# Side-chain substitutions in a minibinder for UBC9

Our target was the SUMO-conjugating enzyme UBC9: MSGIAVFRLAEERKAWRKDHPLGFVAKPAKESDGTLNLFKWTCAVPGKKGTIWEGGLYKINVYFNDDYPSTPPVCKFDPPVYHPNVYYSGRICLSILNEELGWKSSISLREILIGIQDFLDDPNPEDPAQDDAYLAYVRNRAAYEERVRRDAQTIFCPDRILEQMKDE

The binder started from this sequence: MSLKDKFNLENIRKDIEFIKKLIEEAKDPKLFEEWLKKNPGQEEDAKKKGVGADQLVAYLEMHLKILEELEKKVEEEEGGEEDEEQ

A model of the two together, with the target as the first chain:
Amino acid sequence: MSGIAVFRLAEERKAWRKDHPLGFVAKPAKESDGTLNLFKWTCAVPGKKGTIWEGGLYKINVYFNDDYPSTPPVCKFDPPVYHPNVYYSGRICLSILNEELGWKSSISLREILIGIQDFLDDPNPEDPAQDDAYLAYVRNRAAYEERVRRDAQTIFCPDRILEQMKDE
Amino acid sequence: MSLKDKFNLENIRKDIEFIKKLIEEAKDPKLFEEWLKKNPGQEEDAKKKGVGADQLVAYLEMHLKILEELEKKVEEEEGGEEDEEQ
């Protein structure tokens, strides 16, 4: 376990507790014995106002590794989100989370979460991960948007998501 | 705004059918392995840190339950408090 990773994650926690965007959640996960795991965070981003994601709260598990911040964390929606660039596991395919593309060691957890919020309403059809969402997005945009709006009010209802996060 | 104004019943039913099919595929080890091969990033994640078939099925079954409940509420609103088919 890298002393650099632990130090950086402690600083990320301090910064987040001091100041974070309204409606965002980020905290280290609690283990079954009640101890905190700095290398796994339970996060959530609200859907951006004015988009089809509005009204939903999207829970994200963030997994840091020993090489952090040299390498990006793995970020997974939980539950998985209906989106062309999200795998069925919930894993998020985004350039700032890819070591060979846009990841930089200076990128903070705050910037990751804001980037994920922006990512929801900015699908990349050239990098499909989820077949059904991808095909709906390119071939039947109205049905795609209807599904996203419906999910925001059901699966991703903030009360439901926040209740799930209380036990984590 | 009423539930029938917010939610299209036909599309809810199509999504229910799709999710039921996806659950069956996730429960069959051969079909699940084929699905993972179509999505190499998911296979790697499943092996190292990932959601296995059991976790995917659990999520899909919860999603299905939520959609089936919504379907019933929308149907009841369209037909009123009594059975619309009688």

The structures and binding effects you will meet here were all computed, and only experiments could confirm them.

## The target's helical face and the Y88 loop

We began with W35F+M62E in the binder. W35, in helix 2, rested against target Y88, while M62, in helix 4, only grazed target R160. So, this variant versus the starting design: it was predicted to bind tighter, and became the incumbent, the best design so far and the basis for further substitutions. F35 still met target Y88, and E62 formed a salt bridge with target R160. That charge pairing plausibly helped, though neither substitution was tested alone.

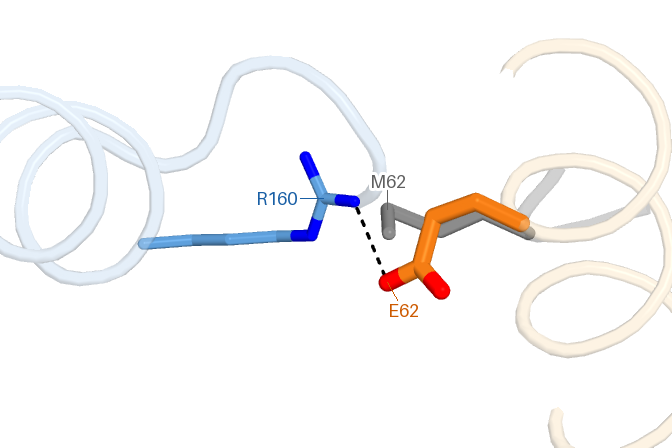
M62E beside target R160, with the old side chain in gray, the new one in orange and target residues in blue. These views use one predicted model apiece and draw its polar contacts as dashes; some don't hold up in repeat predictions, and the text doesn't count them.

Next came N39S, at a binder loop residue that brushed target Y88 and D131. What happened to predicted binding was that it stayed about level, so the incumbent remained. The serine made a hydrogen bond to the backbone of target A129, perhaps exchanging one modest polar interaction for another.

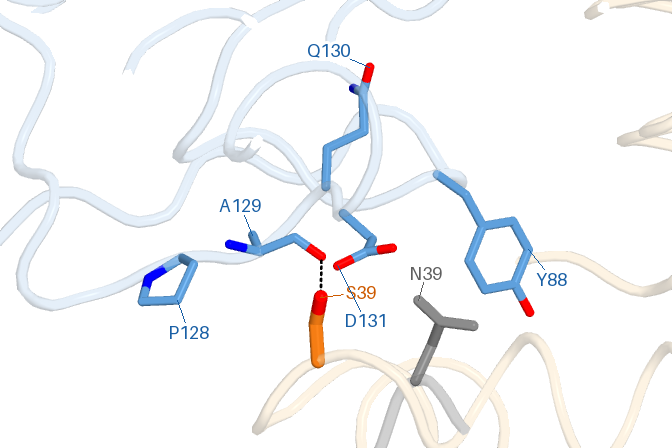
N39S with target Y88, P128, A129, Q130 and D131.

D15E lengthened an aspartate in binder helix 1 that formed salt bridges with target R147 and R150. In this variant, the modelled interaction was greatly weakened, and the design was dropped. The binder could no longer be placed reliably. Notice that the charge was unchanged, which suggests that the reach and orientation of the carboxylate mattered.

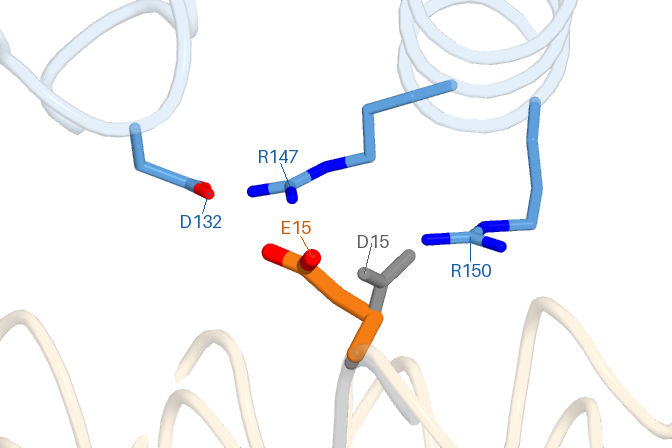
D15E laid onto the earlier design's pose, with target D132, R147 and R150.

K6E+Y59V changed a binder loop lysine that lightly touched target Q153 and a helix 4 tyrosine that lay against target P80. With this pair, predicted binding suffered badly, and the incumbent stayed. No dependable arrangement of the complex emerged. The charge reversal, the loss of an aromatic ring against proline, or both could have been responsible.

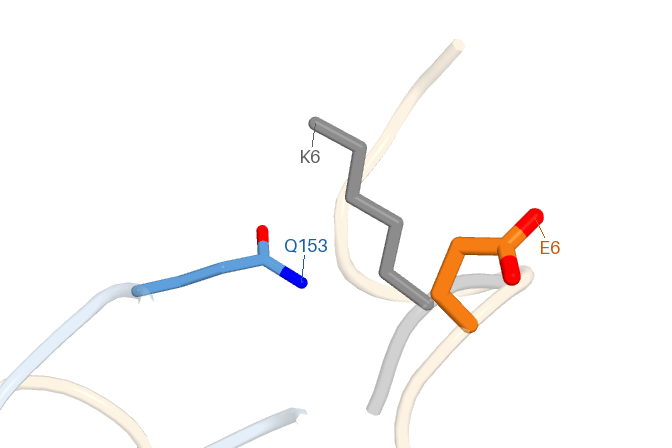
K6E laid onto the earlier design's pose, near target Q153.

K6F changed only that lysine, with its glancing contact to target Q153. The status of K6F: computed affinity was sharply diminished versus the incumbent, which was kept. The binder's placement was again uncertain. Lysine's charge or flexibility may have mattered, but so faint a contact did not explain so large a loss.

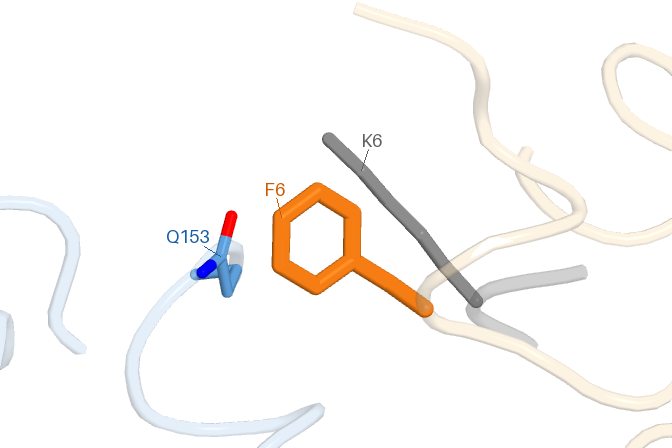
K6F beside target Q153.

## The target's strand and the surrounding surface

Now consider K49F, in binder helix 3, where the lysine used its backbone to hydrogen-bond with target K76. So, K49F versus the incumbent: the variant bound tighter in the prediction, and took its place. F49 kept the backbone bond and settled against target V74 and R91, while binder K6 gained a hydrogen bond to target Q153. The benefit may have come from nonpolar contact, or from removing a positive charge near the target's lysine and arginine.

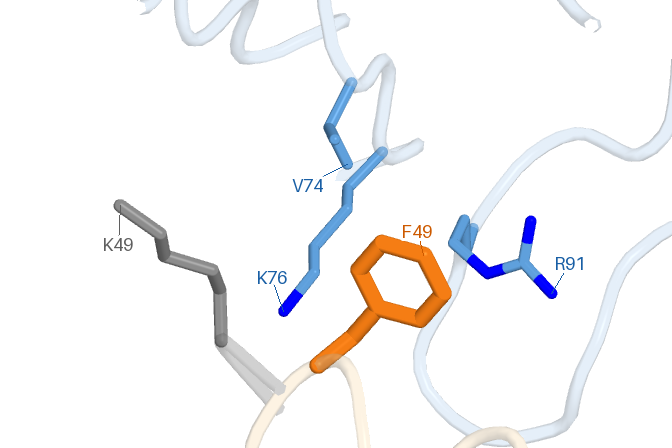
K49F with target V74, K76 and R91.

F18L+Q42G altered two binder helices. F18, in helix 1, leaned on target D132. Q42, in helix 3, lay against target Y87 and Y88 and hydrogen-bonded to the backbone of target Y88 and A129. What happened to computed binding was that it stayed roughly put, as did the incumbent. L18 still reached target D132, while G42 had no lasting contact. Binder N39 now rested on target Y88, possibly compensating.

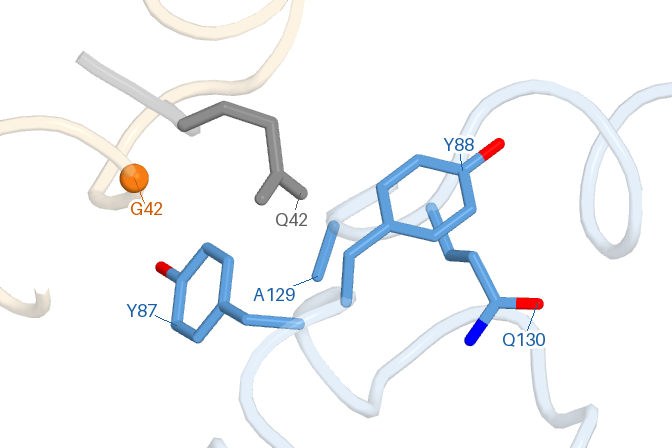
Q42G with target Y87, Y88, A129 and Q130.

D15A+V51L removed the binder carboxylate paired with target R150 and enlarged a loop valine that sat against target S89. In this variant, the predicted interaction was much weakened, and the design was set aside. The binder adopted a different pose, with A15 scarcely reaching target R150 and L51 against target Q130 and D131. Losing the salt bridge was a likely cause, although the leucine may have contributed.

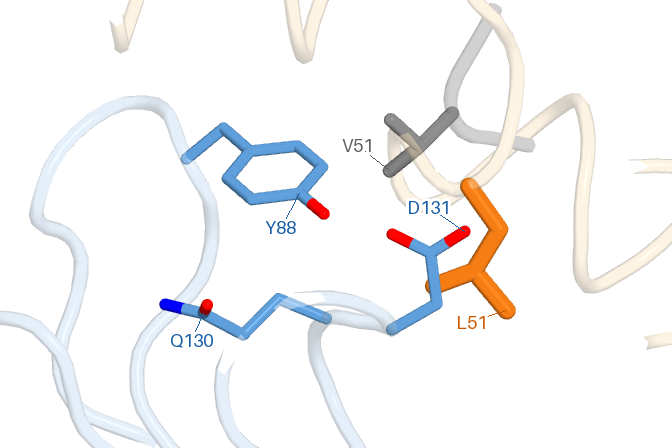
V51L with target Y88, Q130 and D131, the old binder laid onto the new pose.

N11H+I66H introduced two histidines into the binder. N11, in helix 1, hydrogen-bonded to target E146, and I66, in helix 4, nestled against target I155 and R160. On the matter of this pair, modelled binding suffered heavily, leaving the incumbent in place. There was no trustworthy pose to inspect. A polar ring may have been a poor replacement for the amide, the branched hydrocarbon, or both.

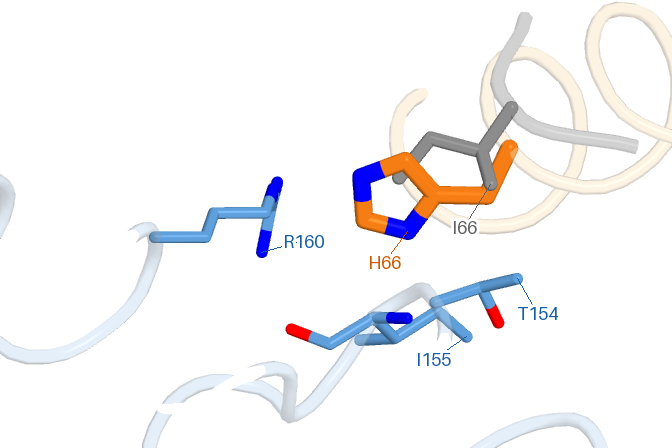
I66H laid onto the earlier design's pose, with target T154, I155 and R160.

## The target's loops and the R150 patch

P40A replaced a proline at the start of binder helix 3 that had no persistent contact with the target. Its status: predicted affinity was about the same as the incumbent's, and the substitution was not carried forward. The alanine skimmed target Y87, P128, A129 and D131, apparently too lightly to matter.

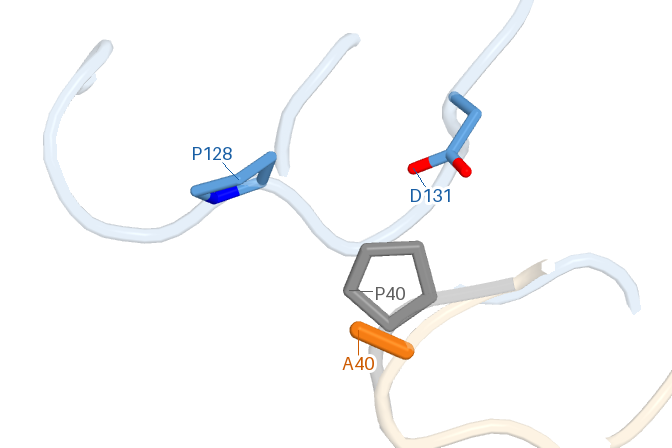
P40A near target P128 and D131.

A46F+V51I enlarged binder A46, a helix 3 residue with no regular target partner, and V51, the loop residue against target S89. So, this variant versus the incumbent: it was predicted to bind tighter, and became the new incumbent. F46 just brushed target Y88 and S89, and I51 maintained the contact with target S89. The added bulk may have filled space along this loop, but the contacts did not reveal which substitution helped.

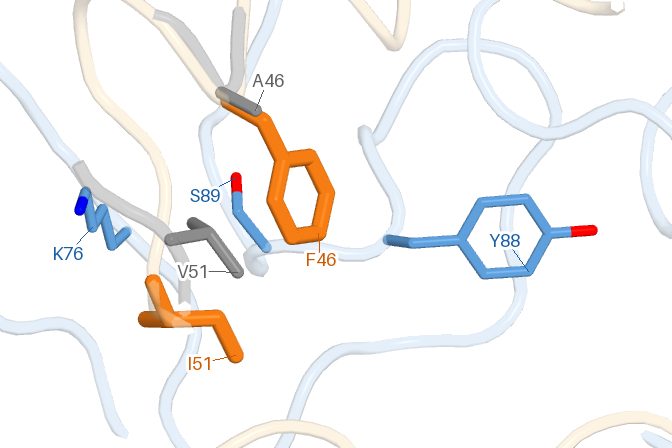
A46F+V51I with target K76, Y88 and S89.

D15Y+I51Y put tyrosines in place of the binder aspartate paired with target R150 and the isoleucine against target S89. What happened to predicted binding was that it went far down, and neither substitution was kept. No reliable pose emerged. The loss fitted the earlier signs that binder position 15 needed aspartate, though a large ring at 51 could also have crowded the interface.

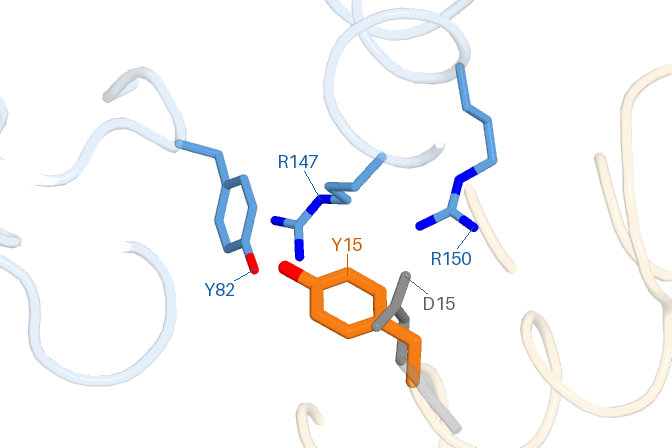
D15Y laid onto the earlier design's pose, with target Y82, R147 and R150.

Then came F7Q+D45Q. Binder F7, in a loop, lay against target R150 and Q153. Binder D45, in helix 3, touched target Y87, hydrogen-bonded to target S89 and formed a close salt bridge with target R91. In this variant, the computed interaction was severely weakened, so the incumbent stood. The binding geometry was unresolved. Losing the aromatic surface or the negative charge could each have been costly.

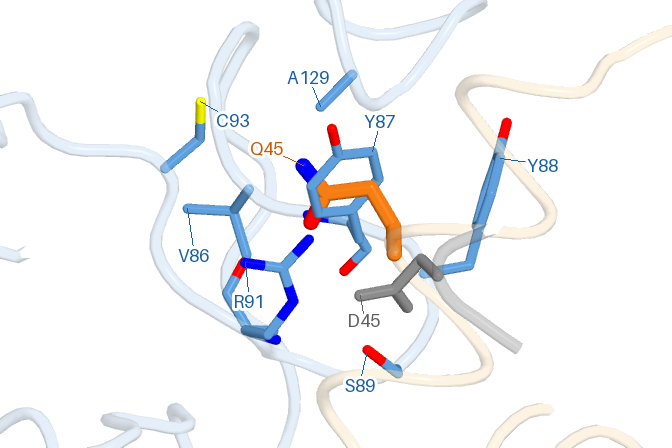
D45Q laid onto the earlier design's pose, with target residues including Y87, Y88, S89 and R91.

I12W enlarged an isoleucine in binder helix 1 that rested on target R150. As for this substitution, predicted binding suffered greatly, and it was discarded. W12 still met that arginine, but other contacts shifted. Binder F7, D15 and L70 gained contacts with target R149, R147 and T154, respectively. Binder N11 and L67 lost their packing against target E146 and R150, and binder F49 lost its backbone bond to target K76. The bulky indole probably nudged the wider interface out of register.

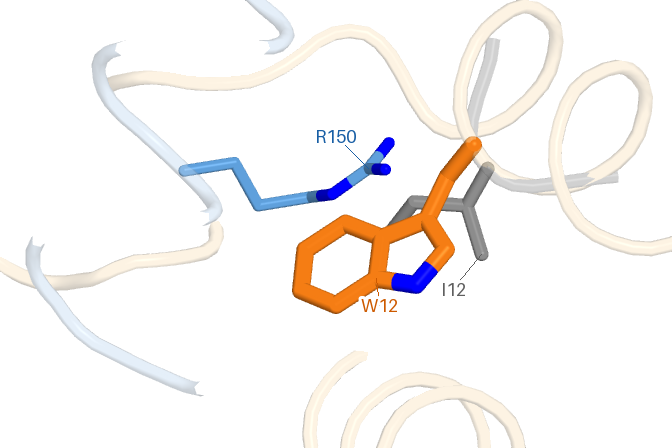
I12W beside target R150.

## Around target I155, Y88 and R91

L56I+H63Q changed binder helix 4, where L56 grazed target Y88 and H63 sat against target I155. The status of this pair: modelled affinity fell far below that of the incumbent, which remained. I56 had no consistent target contact, while Q63 still met target I155. Binder F46 now pressed against target S89, binder F49 traded its backbone bond to target K76 for packing, and binder I12 lost target R150. The altered shapes may have shifted the fit, but neither substitution could be singled out.

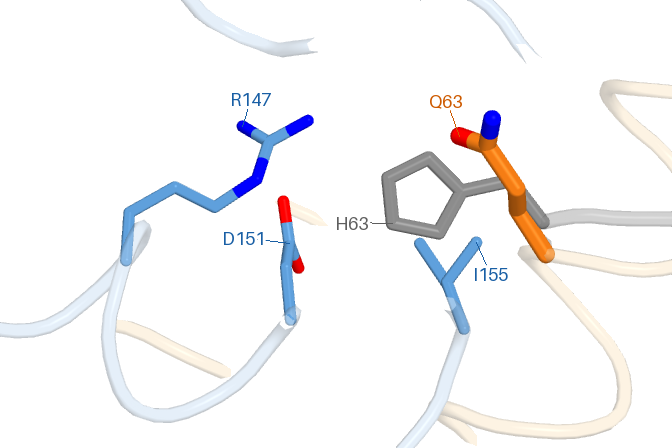
H63Q with target R147, D151 and I155.

D45P+L56F replaced the binder aspartate that engaged target Y87, S89 and R91, along with the leucine at the edge of target Y88. So, this variant versus the incumbent: it was predicted to bind more weakly, and was not adopted. P45 touched target R91 but lacked the salt bridge and hydrogen bond. F56 lay against target Y88, and binder D15 and F46 added contacts with target R147 and S89, respectively. Those gains apparently could not offset the lost polar bonds or possible strain from proline in a helix.

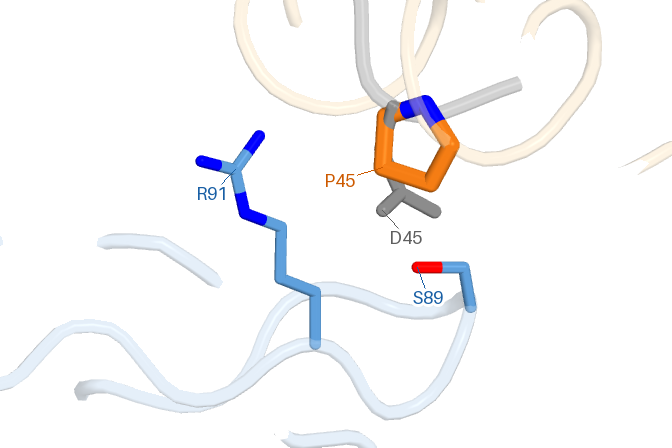
D45P with target S89 and R91, the old binder laid onto the new pose.

Q42E+F49L changed binder helix 3. Q42 engaged target Y87, Y88 and A129, while F49 met target V74 and R91 and bonded through its backbone to target K76. What happened to computed binding was that it held about steady, and the incumbent was retained. E42 stayed against both tyrosines and hydrogen-bonded to the backbone of target Y88 and S89, while L49 only skimmed target R91. Binder D15 gained a salt bridge with target R147, and binder D45 and F46 settled against target S89. These contacts may have compensated, or an uncharged, nonpolar residue at 49 may have been enough.

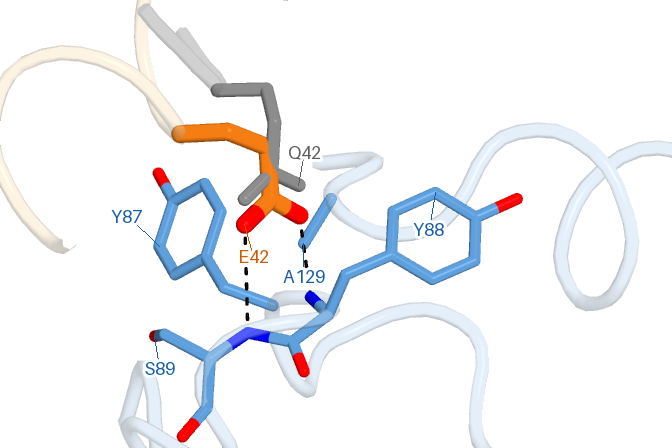
Q42E with target Y87, Y88, S89 and A129.

Q42L+D45N replaced the binder glutamine bonded to the backbone of target Y88 and A129, and neutralized the aspartate paired with target R91. In this variant, the predicted interaction was drastically weakened, and the incumbent stayed. No convincing pose was found. Since position 42 had tolerated even glycine in another pair, the lost charge at 45 was the likelier cause, though that remained an inference.

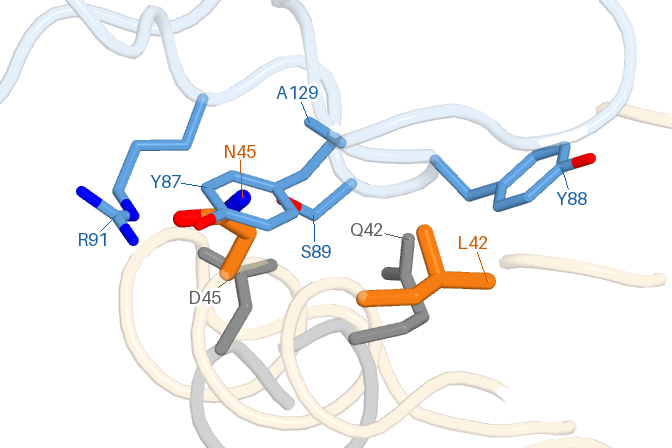
Q42L+D45N laid onto the earlier design's pose, with target Y87, Y88, S89, R91 and A129.

## The whole interface

The best design overall carried W35F+A46F+K49F+V51I+M62E. It was predicted to bind far better than the start, with a confidently modelled interface.

Its sequence was: MSLKDKFNLENIRKDIEFIKKLIEEAKDPKLFEEFLKKNPGQEEDFKKFGIGADQLVAYLEEHLKILEELEKKVEEEEGGEEDEEQ

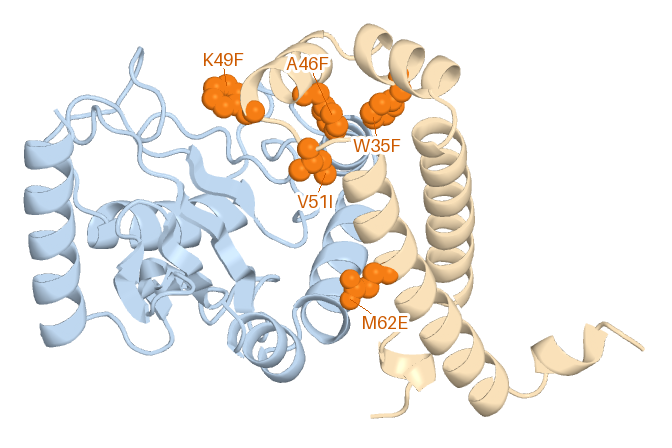
The final complex, with the target in pale blue, the binder in pale orange and side chains that differ from the start as orange spheres.

What, then, did UBC9 want from a binder? The predictions favored acidic side chains facing its arginines: binder D15 at target R150, D45 at target R91, and E62 at target R160. The evidence was cleanest at position 15, where even glutamate was very costly.

Around those charges, the predictions favored nonpolar side chains of fitting size. Binder F7, I12, L67 and L70 surrounded target R150, while binder I66, alongside the more polar H63, covered target I155. Binder F35, I51 and Y59 met target Y88, S89 and P80, respectively, with binder F46 at the fringe. At binder position 49, facing target V74 and R91, phenylalanine was preferred to lysine. Binder N11 supplied a hydrogen bond to target E146, and binder positions 18, 39, 40 and 42 allowed some latitude.

The predictions argued against replacing binder D15, putting tryptophan at 12 or phenylalanine at 6, and, on the evidence of paired substitutions, removing the charge at 45. They favored keeping the aspartates in place and fitting nonpolar surface around them without crowding.